The target was a lipocalin-like domain-containing protein from Bacteroidaceae.

Target sequence: MKLFTYTLILLYFYIFSSCKGDSSNSAPFDGVFVTESGIKFELKEDSTTLILFDDTLNYEGVWSIHHTNESEYANIEFAGKPDYYYLKDKKIYRSKREMESDWMGTKIQYLN

Starting antibody Fv, with VH and VL each numbered sequentially: VH: QVQLVQSGAEVKKPGASVKVSCKASGYNFKDGLHHWVRQAPGQGLEWMGYILPGSGRKKYNEKFKGKATMTSDTSASTAYMELSSLRSDDTAVYYCARAFVRYNTLDYWGQGTTVTVSS VL: DIVMTQSPSTLSASVGDRVTITCKASQSIDGNLAWYQQKPGKAPKLLISDASKLESGVPSRFSGSGSGTEFTLTISSLQPDDFATYFCQQTETFPLTFGQGTKLEIK

Structure prediction before any mutation:
């Protein structure tokens, strides 16, 4: 009974952010992930971020949830006023145009 | 229920400063981005900046850097905005407003604080 | 900065009319737009987020549409309580910016 309850809770969280028939996982963006080039991102529920370029060099910023017509993306501040990362469908983009056309995206992998 | 209650109206002379308070209730104060919005008499709305109480992170509209200083006291669930070196064109209603963390829409507003700067 | 331009500046209409207010952004903001209602002497009130998402407690006669650079707020059947000034706001990038406002007058 207790083990069954934990399994249902974990399955509930996994399914909660998905649409029926969607092959990709529609996560809320929160968590820790790494890019193919080895840059680690932590997106916290309080809107703060930590970006680790290596073990000692980091950048602290903020992020927010943004909308297109039918989908969401994360807008992640990283350096300077005009510069953002755009996170959508487990890929990081350096411009909104690249994200909108699904071009030049860098794949990510969540660590949790 | 979410409420933002601001300090009362202020009348100041040019060169003075003023500190407006915004006390939050009905939610966990650290779950809000606390924005400040200015409305000069007969004018539209102008975004001034926000503060995140937990981390203390801030973002200012460049127009108000050096004019406005935003702070917060998490134990009192209160956000503050101080305006320095007041001029007559700082006369306006100053609103605090909340966005829930990770969002930028202002879903709850304070009643506004009128600041009048006159000689 | 993204400039938000509303039209018309003032709109007069009768109770029961269908009213449309337009907001234009100087560059694409996708669906990152909010609408606010402000009555005289009062703070703004959020009506719509994300271009079309109606806020809880807002009457269903209010609706929003649009994407990219052009957006509309529609009141399907104007009520006396709808006398106010309406503002759009882009939530795409900082600094956040508002339209100049549309004053809705009811005859």
């Amino acid at each position: 009974m207790k083990l069954f309850t934990y399994t249902l809770i974990l399955l509930y969280f996994y399914i909660f952010s998905s649409c029926k028939g969607d092959s990709s996982n529609s996560a809320p963006f929160d968590g820790v992930f790494v890019t193919e080039s080895g840059i680690k991102f932590e997106l916290k529920e309080d809107s703060t971020t930590l970006i680790l370029f290596d073990d000692t060099l980091n950048y602290e910023g903020v992020w927010s949830i943004h909308h297109t017509n039918e989908s969401e993306y994360a807008n992640i501040e990283f350096a300077g006023k005009p510069d953002y990362y755009y996170l959508k469908d487990k890929k990081i983009y350096r411009s909104k145009r690249e994200m909108e056309s699904d071009w030049m995206g860098t794949k990510i992998q969540y660590l949790n | 229920q979410v409420q933002l209650v601001q300090s009362g109206a202020e009348v100041k002379k040019p060169g003075a400063s003023v500190k407006v308070s915004c006390k939050a209730s009905g939610y966990n104060f650290k779950d809000g981005l606390h924005h400040w919005v200015r409305q000069a008499p007969g004018q539209g709305l102008e975004w001034m900046g926000y503060i995140l109480p937990g981390s203390g992170r801030k973002k200012y509209n460049e127009k108000f850097k050096g004019k406005a200083t935003m702070t917060s006291d998490t134990s009192a669930s209160t956000a503050y905005m101080e305006l320095s070196s007041l001029r007559s064109d700082d006369t306006a209603v100053y609103y605090c407003a909340r966005a829930f963390v990770r969002y930028n829409t202002l879903d709850y507003w304070g009643q506004g604080t009128t600041v009048t700067v006159s000689s | 900065d993204i400039v938000m331009t509303q039209s018309p500046s003032t709109l007069s209409a009768s109770v029961g009319d269908r009213v449309t207010i337009t907001c234009k952004a100087s560059q694409s903001i996708d669906g990152n737009l909010a609408w606010y209602q402000q009555k005289p002497g009062k703070a703004p009130k959020l009506l719509i987020s994300d271009a079309s998402k109606l806020e809880s407690g807002v009457p269903s006669r209010f609706s929003g549409s649009g994407s990219g650079t052009e957006f509309t707020l529609t009141i399907s059947s104007l009520q006396p309580d709808d006398f106010a000034t309406y503002f759009c706001q882009q939530t795409e990038t900082f600094p956040l910016t508002f339209g100049q406002g549309t004053k809705l007058e009811i005859k």

All structures and mutation effects were computed by a prediction model rather than measured.

Introducing VH p.Tyr103Phe was predicted to lower binding sharply relative to the starting design, which served as the reference. In CDR-H3, Tyr103 had rested against target Ile65. Phenylalanine kept the ring and lacked only the hydroxyl, yet the variant could not be placed reliably on the target. The hydroxyl may have mattered, but the contacts did not show why.

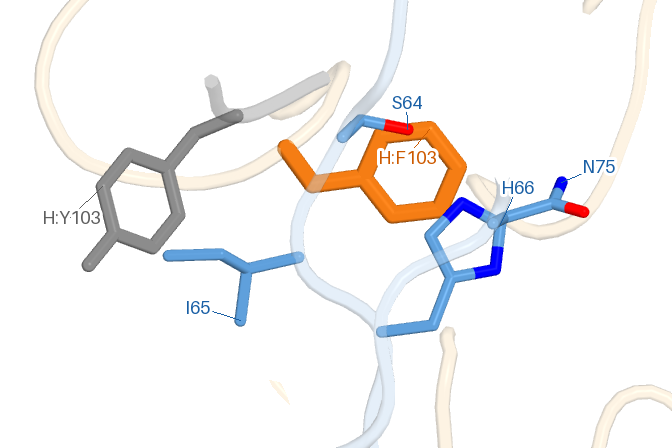
VH p.Tyr103Phe overlaid on the reference pose near target Ser64, Ile65 and His66, with the old side chain gray, the new one orange and target residues blue. Each close-up shows one of several predicted models, with close polar atoms joined by dashes; the text follows the consensus of the predictions, so the two can differ.

Once VH p.Ser55Gln, VH p.Arg102Phe and VL p.Asp50Ser were in the sequence, predicted affinity was much lower. VH Arg102, in CDR-H3, had formed a salt bridge with target Asp30 and lain against Glu45, Trp63 and Ile65. VL Asp50 had hydrogen-bonded to target His67, while VH Ser55 only grazed target Thr48. No dependable pose emerged. Removing a positive charge from an acidic patch was a plausible cause, though it was not tested alone.

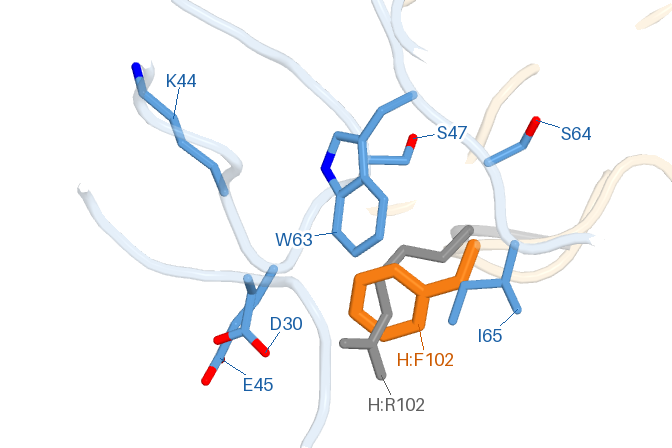
VH p.Arg102Phe beside target Asp30, Glu45, Trp63 and Ile65.

Here is what VH p.Lys59Asn, VL p.Asn32Ile and VL p.Thr93Val did to this binder: they greatly reduced its modelled affinity. VH Lys59 had paired with target Glu77, and VL Asn32 had hydrogen-bonded to target Tyr73 and the His67 backbone. VL Thr93 had little contact. The new arrangement was uncertain, but neutral asparagine could not supply the salt bridge, nor isoleucine any side-chain hydrogen bonds.

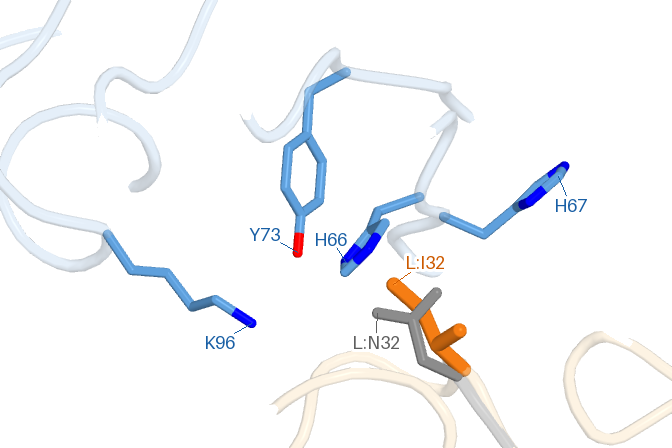
VL p.Asn32Ile overlaid on the reference pose near target His66, His67 and Tyr73.

Versus the reference, the variant with VH p.Tyr50Glu, VH p.Arg102Pro and VL p.Asp50Gly was predicted to bind far worse. The backbone of VH Arg102 had hydrogen-bonded to target Ser47 and Ile65. Proline, rigid and without an amide hydrogen, may have disturbed this pairing as well as removing the charge. Glycine deleted the VL side chain that held target His67, whereas VH Tyr50 had merely brushed target Val62. No credible complex was available to separate these effects.

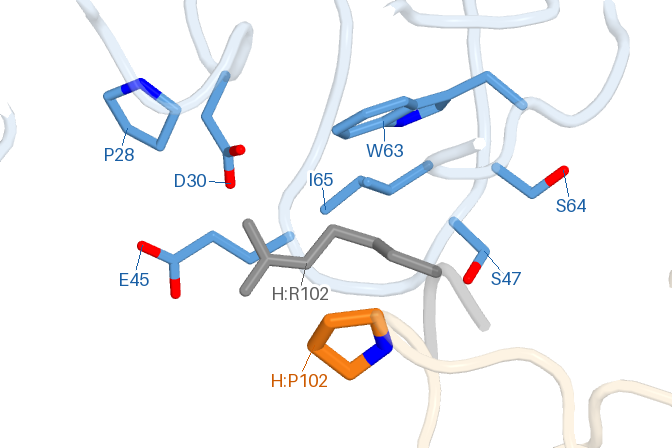
VH p.Arg102Pro overlaid on the reference pose near target Asp30, Ser47 and Ile65.

Judged against the reference, VH p.Arg102His, VL p.Gly31Phe and VL p.Thr93Ala conferred greatly diminished predicted binding. Histidine, shorter than arginine and mostly neutral, was probably a poor partner for target Asp30. VL Gly31 had shared a backbone hydrogen bond with target His67, and VL Thr93 had scarcely reached target Tyr84. With the pose unresolved, no single mutation could be blamed.

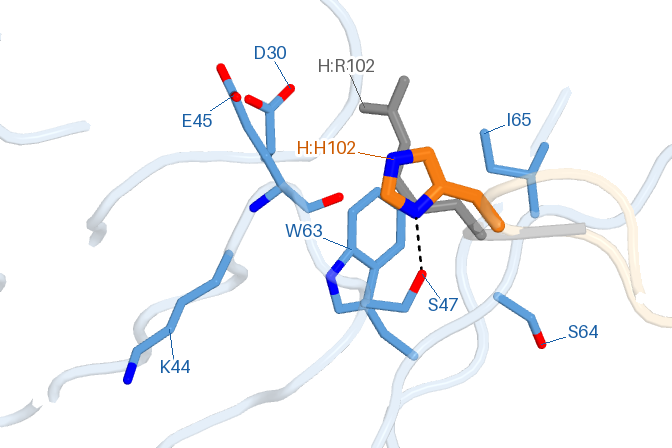
VH p.Arg102His beside target Asp30, Glu45 and Trp63.

Introducing VH p.Lys59Arg, VH p.Arg102Pro and VL p.Phe94Met lowered computed binding steeply and left no trustworthy pose. Arginine preserved the charge that had faced target Glu77, and VL Phe94 had only skimmed target Tyr84. Suspicion therefore fell mainly on the proline, which again removed the partner of target Asp30.

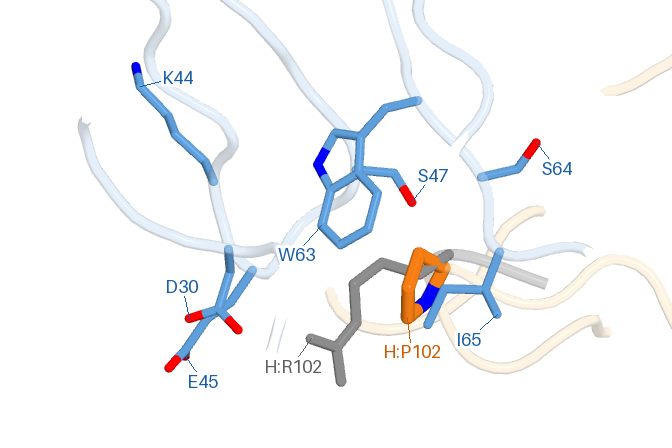
VH p.Arg102Pro beside target Asp30, Ser47, Trp63 and Ile65.

Once VH p.Asn28Asp, VL p.Asp30Met and VL p.Thr93Asn were in place, predicted affinity was higher, and this variant became the reference. In CDR-L1, Asp30 had touched target Thr68 and formed a salt bridge with Lys96, but it also sat near the like charge of target Glu100. Methionine gave up the bridge and nestled against target Thr68, Tyr73, Lys96, Met99 and Glu100. The VL Ser28 backbone also gained a hydrogen bond to target Lys96. VL Asn93 made only glancing contacts and VH Asp28 no lasting ones, so broader packing and relief of repulsion were the likeliest explanation, although methionine was not tested alone.

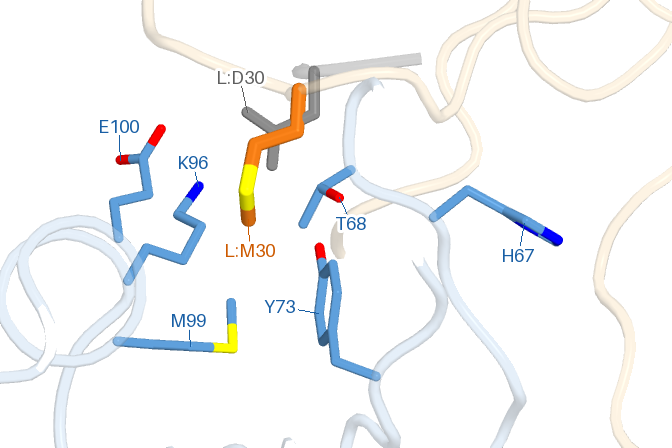
VL p.Asp30Met among target Thr68, Tyr73, Lys96, Met99 and Glu100.

Here is what VH p.Leu33Ala, p.Arg57Lys and p.Tyr103Asn did together: they cut expected affinity severely. In the reference, Arg57 of CDR-H2 had engaged the target through the Glu60 backbone, Gly61 and a salt bridge with Glu77. Lysine kept the charge but lacked arginine's branched hydrogen-bonding group. Asparagine removed the ring that lay on target Ile65, and alanine shortened a side chain that hardly met target Ser47. Any of these could have contributed, as the binding mode was unclear.

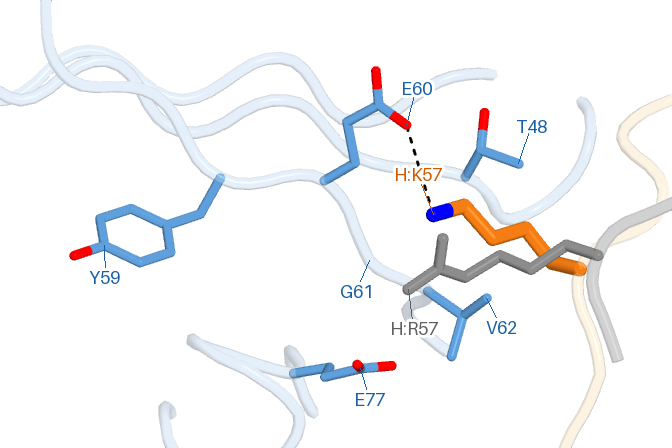
VH p.Arg57Lys beside target Glu60, Gly61 and Glu77.

Versus the reference, the variant carrying VH p.Arg57Gln, VL p.Met30Asp and VL p.Asn93Thr bound far worse in the prediction. The pose shifted, and VH Gln57 lay against target Val62 without arginine's polar contacts. The restored VL Asp30 recovered its bridge to target Lys96, along with its unfavorable closeness to Glu100. VL Thr93 hydrogen-bonded to target Asp83, but VL Ser28, Asn32 and Glu92 lost hydrogen bonds to target Lys96, Tyr73 and His66, respectively. Changes in both chains probably contributed.

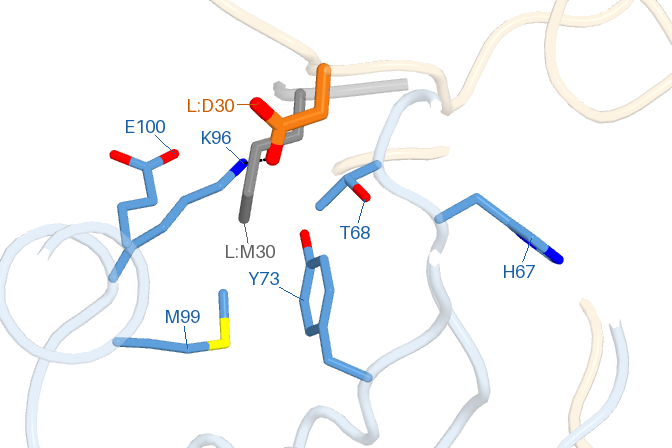
VL p.Met30Asp beside target Thr68, Lys96 and Glu100.

Judged against the reference, VH p.Arg57Gln, VH p.Tyr103Phe and VL p.Asn32Glu conferred much weaker modelled binding, with no settled pose. Glutamine removed a charge paired with target Glu77, and glutamate put a longer, acidic side chain where asparagine had fitted against target His66, His67 and Tyr73. Because the phenylalanine had already been damaging alone, the cost of the other mutations remained unknown.

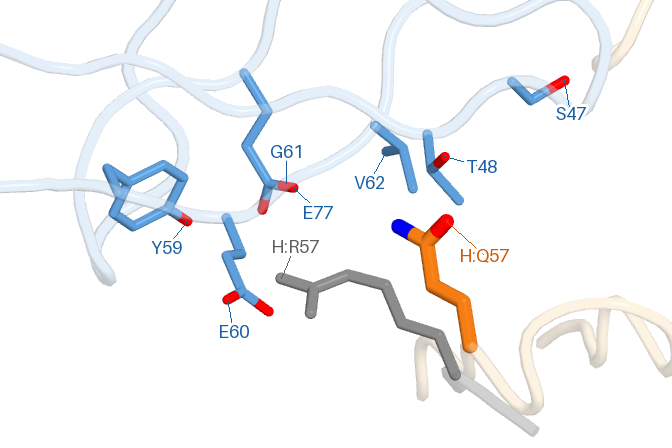
VH p.Arg57Gln overlaid on the reference pose near target Glu60, Val62 and Glu77.

Introducing VH p.Leu52Lys, VL p.Ser28Gln and VL p.Phe94Val was expected to weaken binding greatly. VH Leu52 had sat loosely by target Asp46, Ser47, Thr48 and Val62, and VL Phe94 by target Tyr84. VL Ser28 had bonded to target Lys96 through its backbone, which glutamine could in principle also do. These modest contacts did not explain why no convincing complex was found.

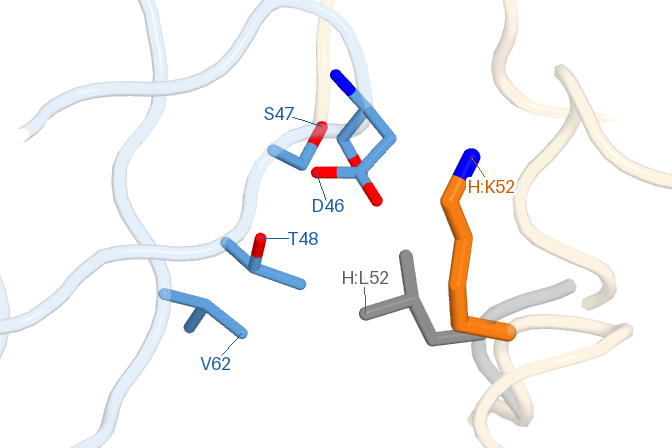
VH p.Leu52Lys overlaid on the reference pose near target Asp46, Ser47, Thr48 and Val62.

Once VH p.Leu52Tyr alone was in the sequence, computed affinity was far lower. Leucine's light contact with target Asp46 through Thr48 and Val62 thus did not make this CDR-H2 position freely replaceable. The site may have suited a compact nonpolar side chain better than a bulky ring or a long, charged lysine, but there was no reliable pose to confirm this.

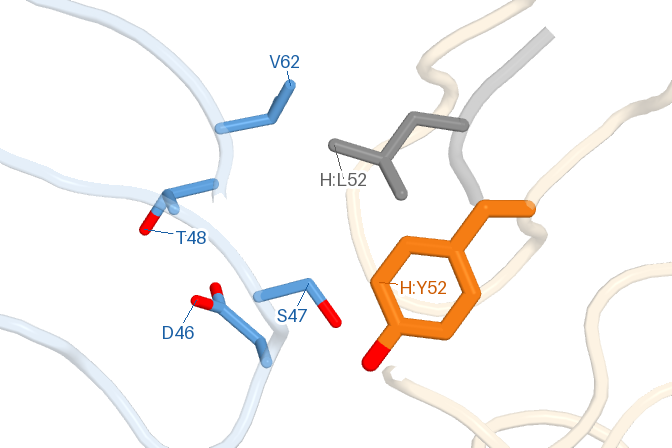
VH p.Leu52Tyr beside target Asp46, Ser47, Thr48 and Val62.

Here is what VL p.Gly31Ile did to the binder: it raised predicted affinity, and the variant became the reference. Glycine had offered only a backbone hydrogen bond to target His67. Isoleucine instead packed along target His67, Thr68 and Asn69. Elsewhere, VH Leu52 settled against target Ser47 and VL Glu92 against target Tyr73, while VL framework residue Ser67 lost its hydrogen bond to target Asn69. The added packing apparently outweighed the lost bonds, and here the gain could be assigned to one mutation.

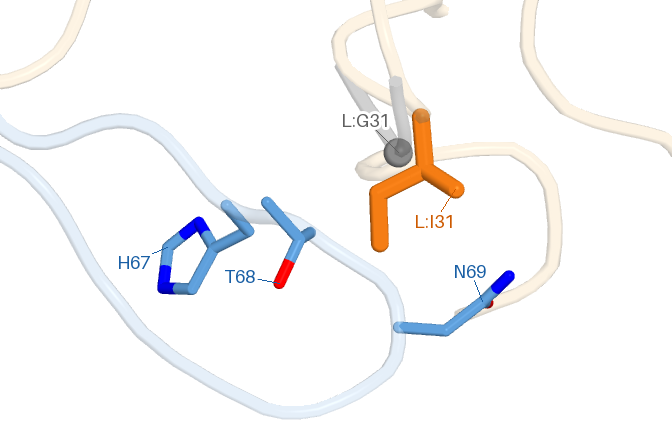
VL p.Gly31Ile beside target His67, Thr68 and Asn69.

Versus that reference, the variant with VH p.Lys58Thr, VH p.Val101Tyr and VL p.Thr91His was modelled to bind much more weakly. VH Val101 had rested on target Asp46, whereas VL Thr91 had only grazed target His66 and VH Lys58 had no consistent partner. Replacing small side chains with rings may have crowded the interface, although the variant's placement was too uncertain to tell.

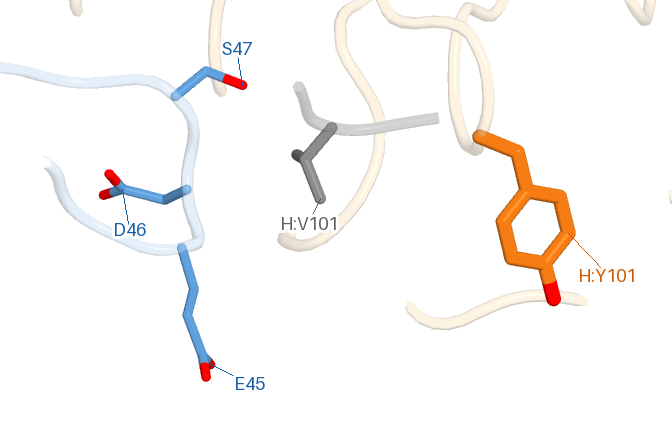
VH p.Val101Tyr overlaid on the reference pose near target Glu45, Asp46 and Ser47.

Judged against the reference, VH p.Leu33Gln, p.Gly54Thr and p.Arg102Lys conferred improved predicted binding and were carried forward. VH Thr54 added a hydrogen bond to target Asp46, where glycine had made no stable contact. VH Lys102 kept the salt bridge to target Asp30, the backbone pairing with Ile65 and most of arginine's packing, though not the hydrogen bond to Ser47. VH Gln33 remained peripheral, and VH Leu52 lost its packing on target Ser47. Unlike phenylalanine, proline or histidine, lysine retained a full positive charge, which probably explained why it was tolerated. The new threonine bond may have supplied the gain, but no variant isolated it.

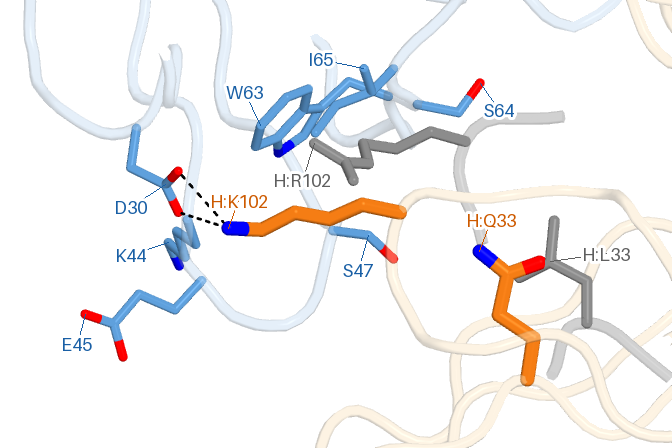
VH p.Arg102Lys and p.Leu33Gln with target Asp30, Glu45, Ser47, Trp63 and Ile65.

This last variant was the best overall and was predicted to bind far better than the start. It carried VH p.Asn28Asp, p.Leu33Gln, p.Gly54Thr and p.Arg102Lys, together with VL p.Asp30Met, p.Gly31Ile and p.Thr93Asn.

Final sequence: VH: QVQLVQSGAEVKKPGASVKVSCKASGYDFKDGQHHWVRQAPGQGLEWMGYILPTSGRKKYNEKFKGKATMTSDTSASTAYMELSSLRSDDTAVYYCARAFVKYNTLDYWGQGTTVTVSS VL: DIVMTQSPSTLSASVGDRVTITCKASQSIMINLAWYQQKPGKAPKLLISDASKLESGVPSRFSGSGSGTEFTLTISSLQPDDFATYFCQQTENFPLTFGQGTKLEIK

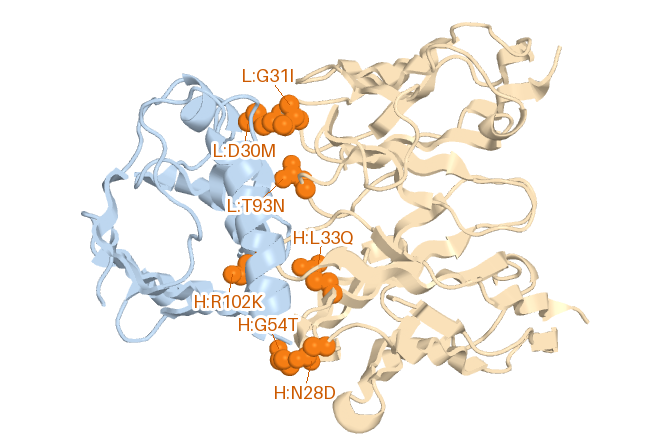
The whole final complex, with the target pale blue, the binder pale orange and side chains that differ from the start as orange spheres.

In VH, the predictions favored positive side chains facing the target's acids: lysine or arginine at 102 for target Asp30, Arg57 for target Glu60 or Glu77, and Lys59 for target Glu77. They also favored VH Tyr103 on target Ile65 and leucine at VH 52. The best design placed a small hydrogen-bonding residue at VH 54 and kept a compact valine at VH 101, both by target Asp46.

In VL, they favored nonpolar packing by Met30 and Ile31 around target Thr68, with polar Asn32, Asp50 and Glu92 retained for hydrogen bonds to the target's His66, His67 and Tyr73 patch.

The clearest mutations to avoid were VH p.Tyr103Phe and p.Leu52Tyr, each predicted to be damaging alone. With less certainty, because the mutations came in groups, the predictions also argued against losing the charge at VH 102, replacing VH Arg57 or VL Asn32, and placing an acid at VL 30 beside target Glu100.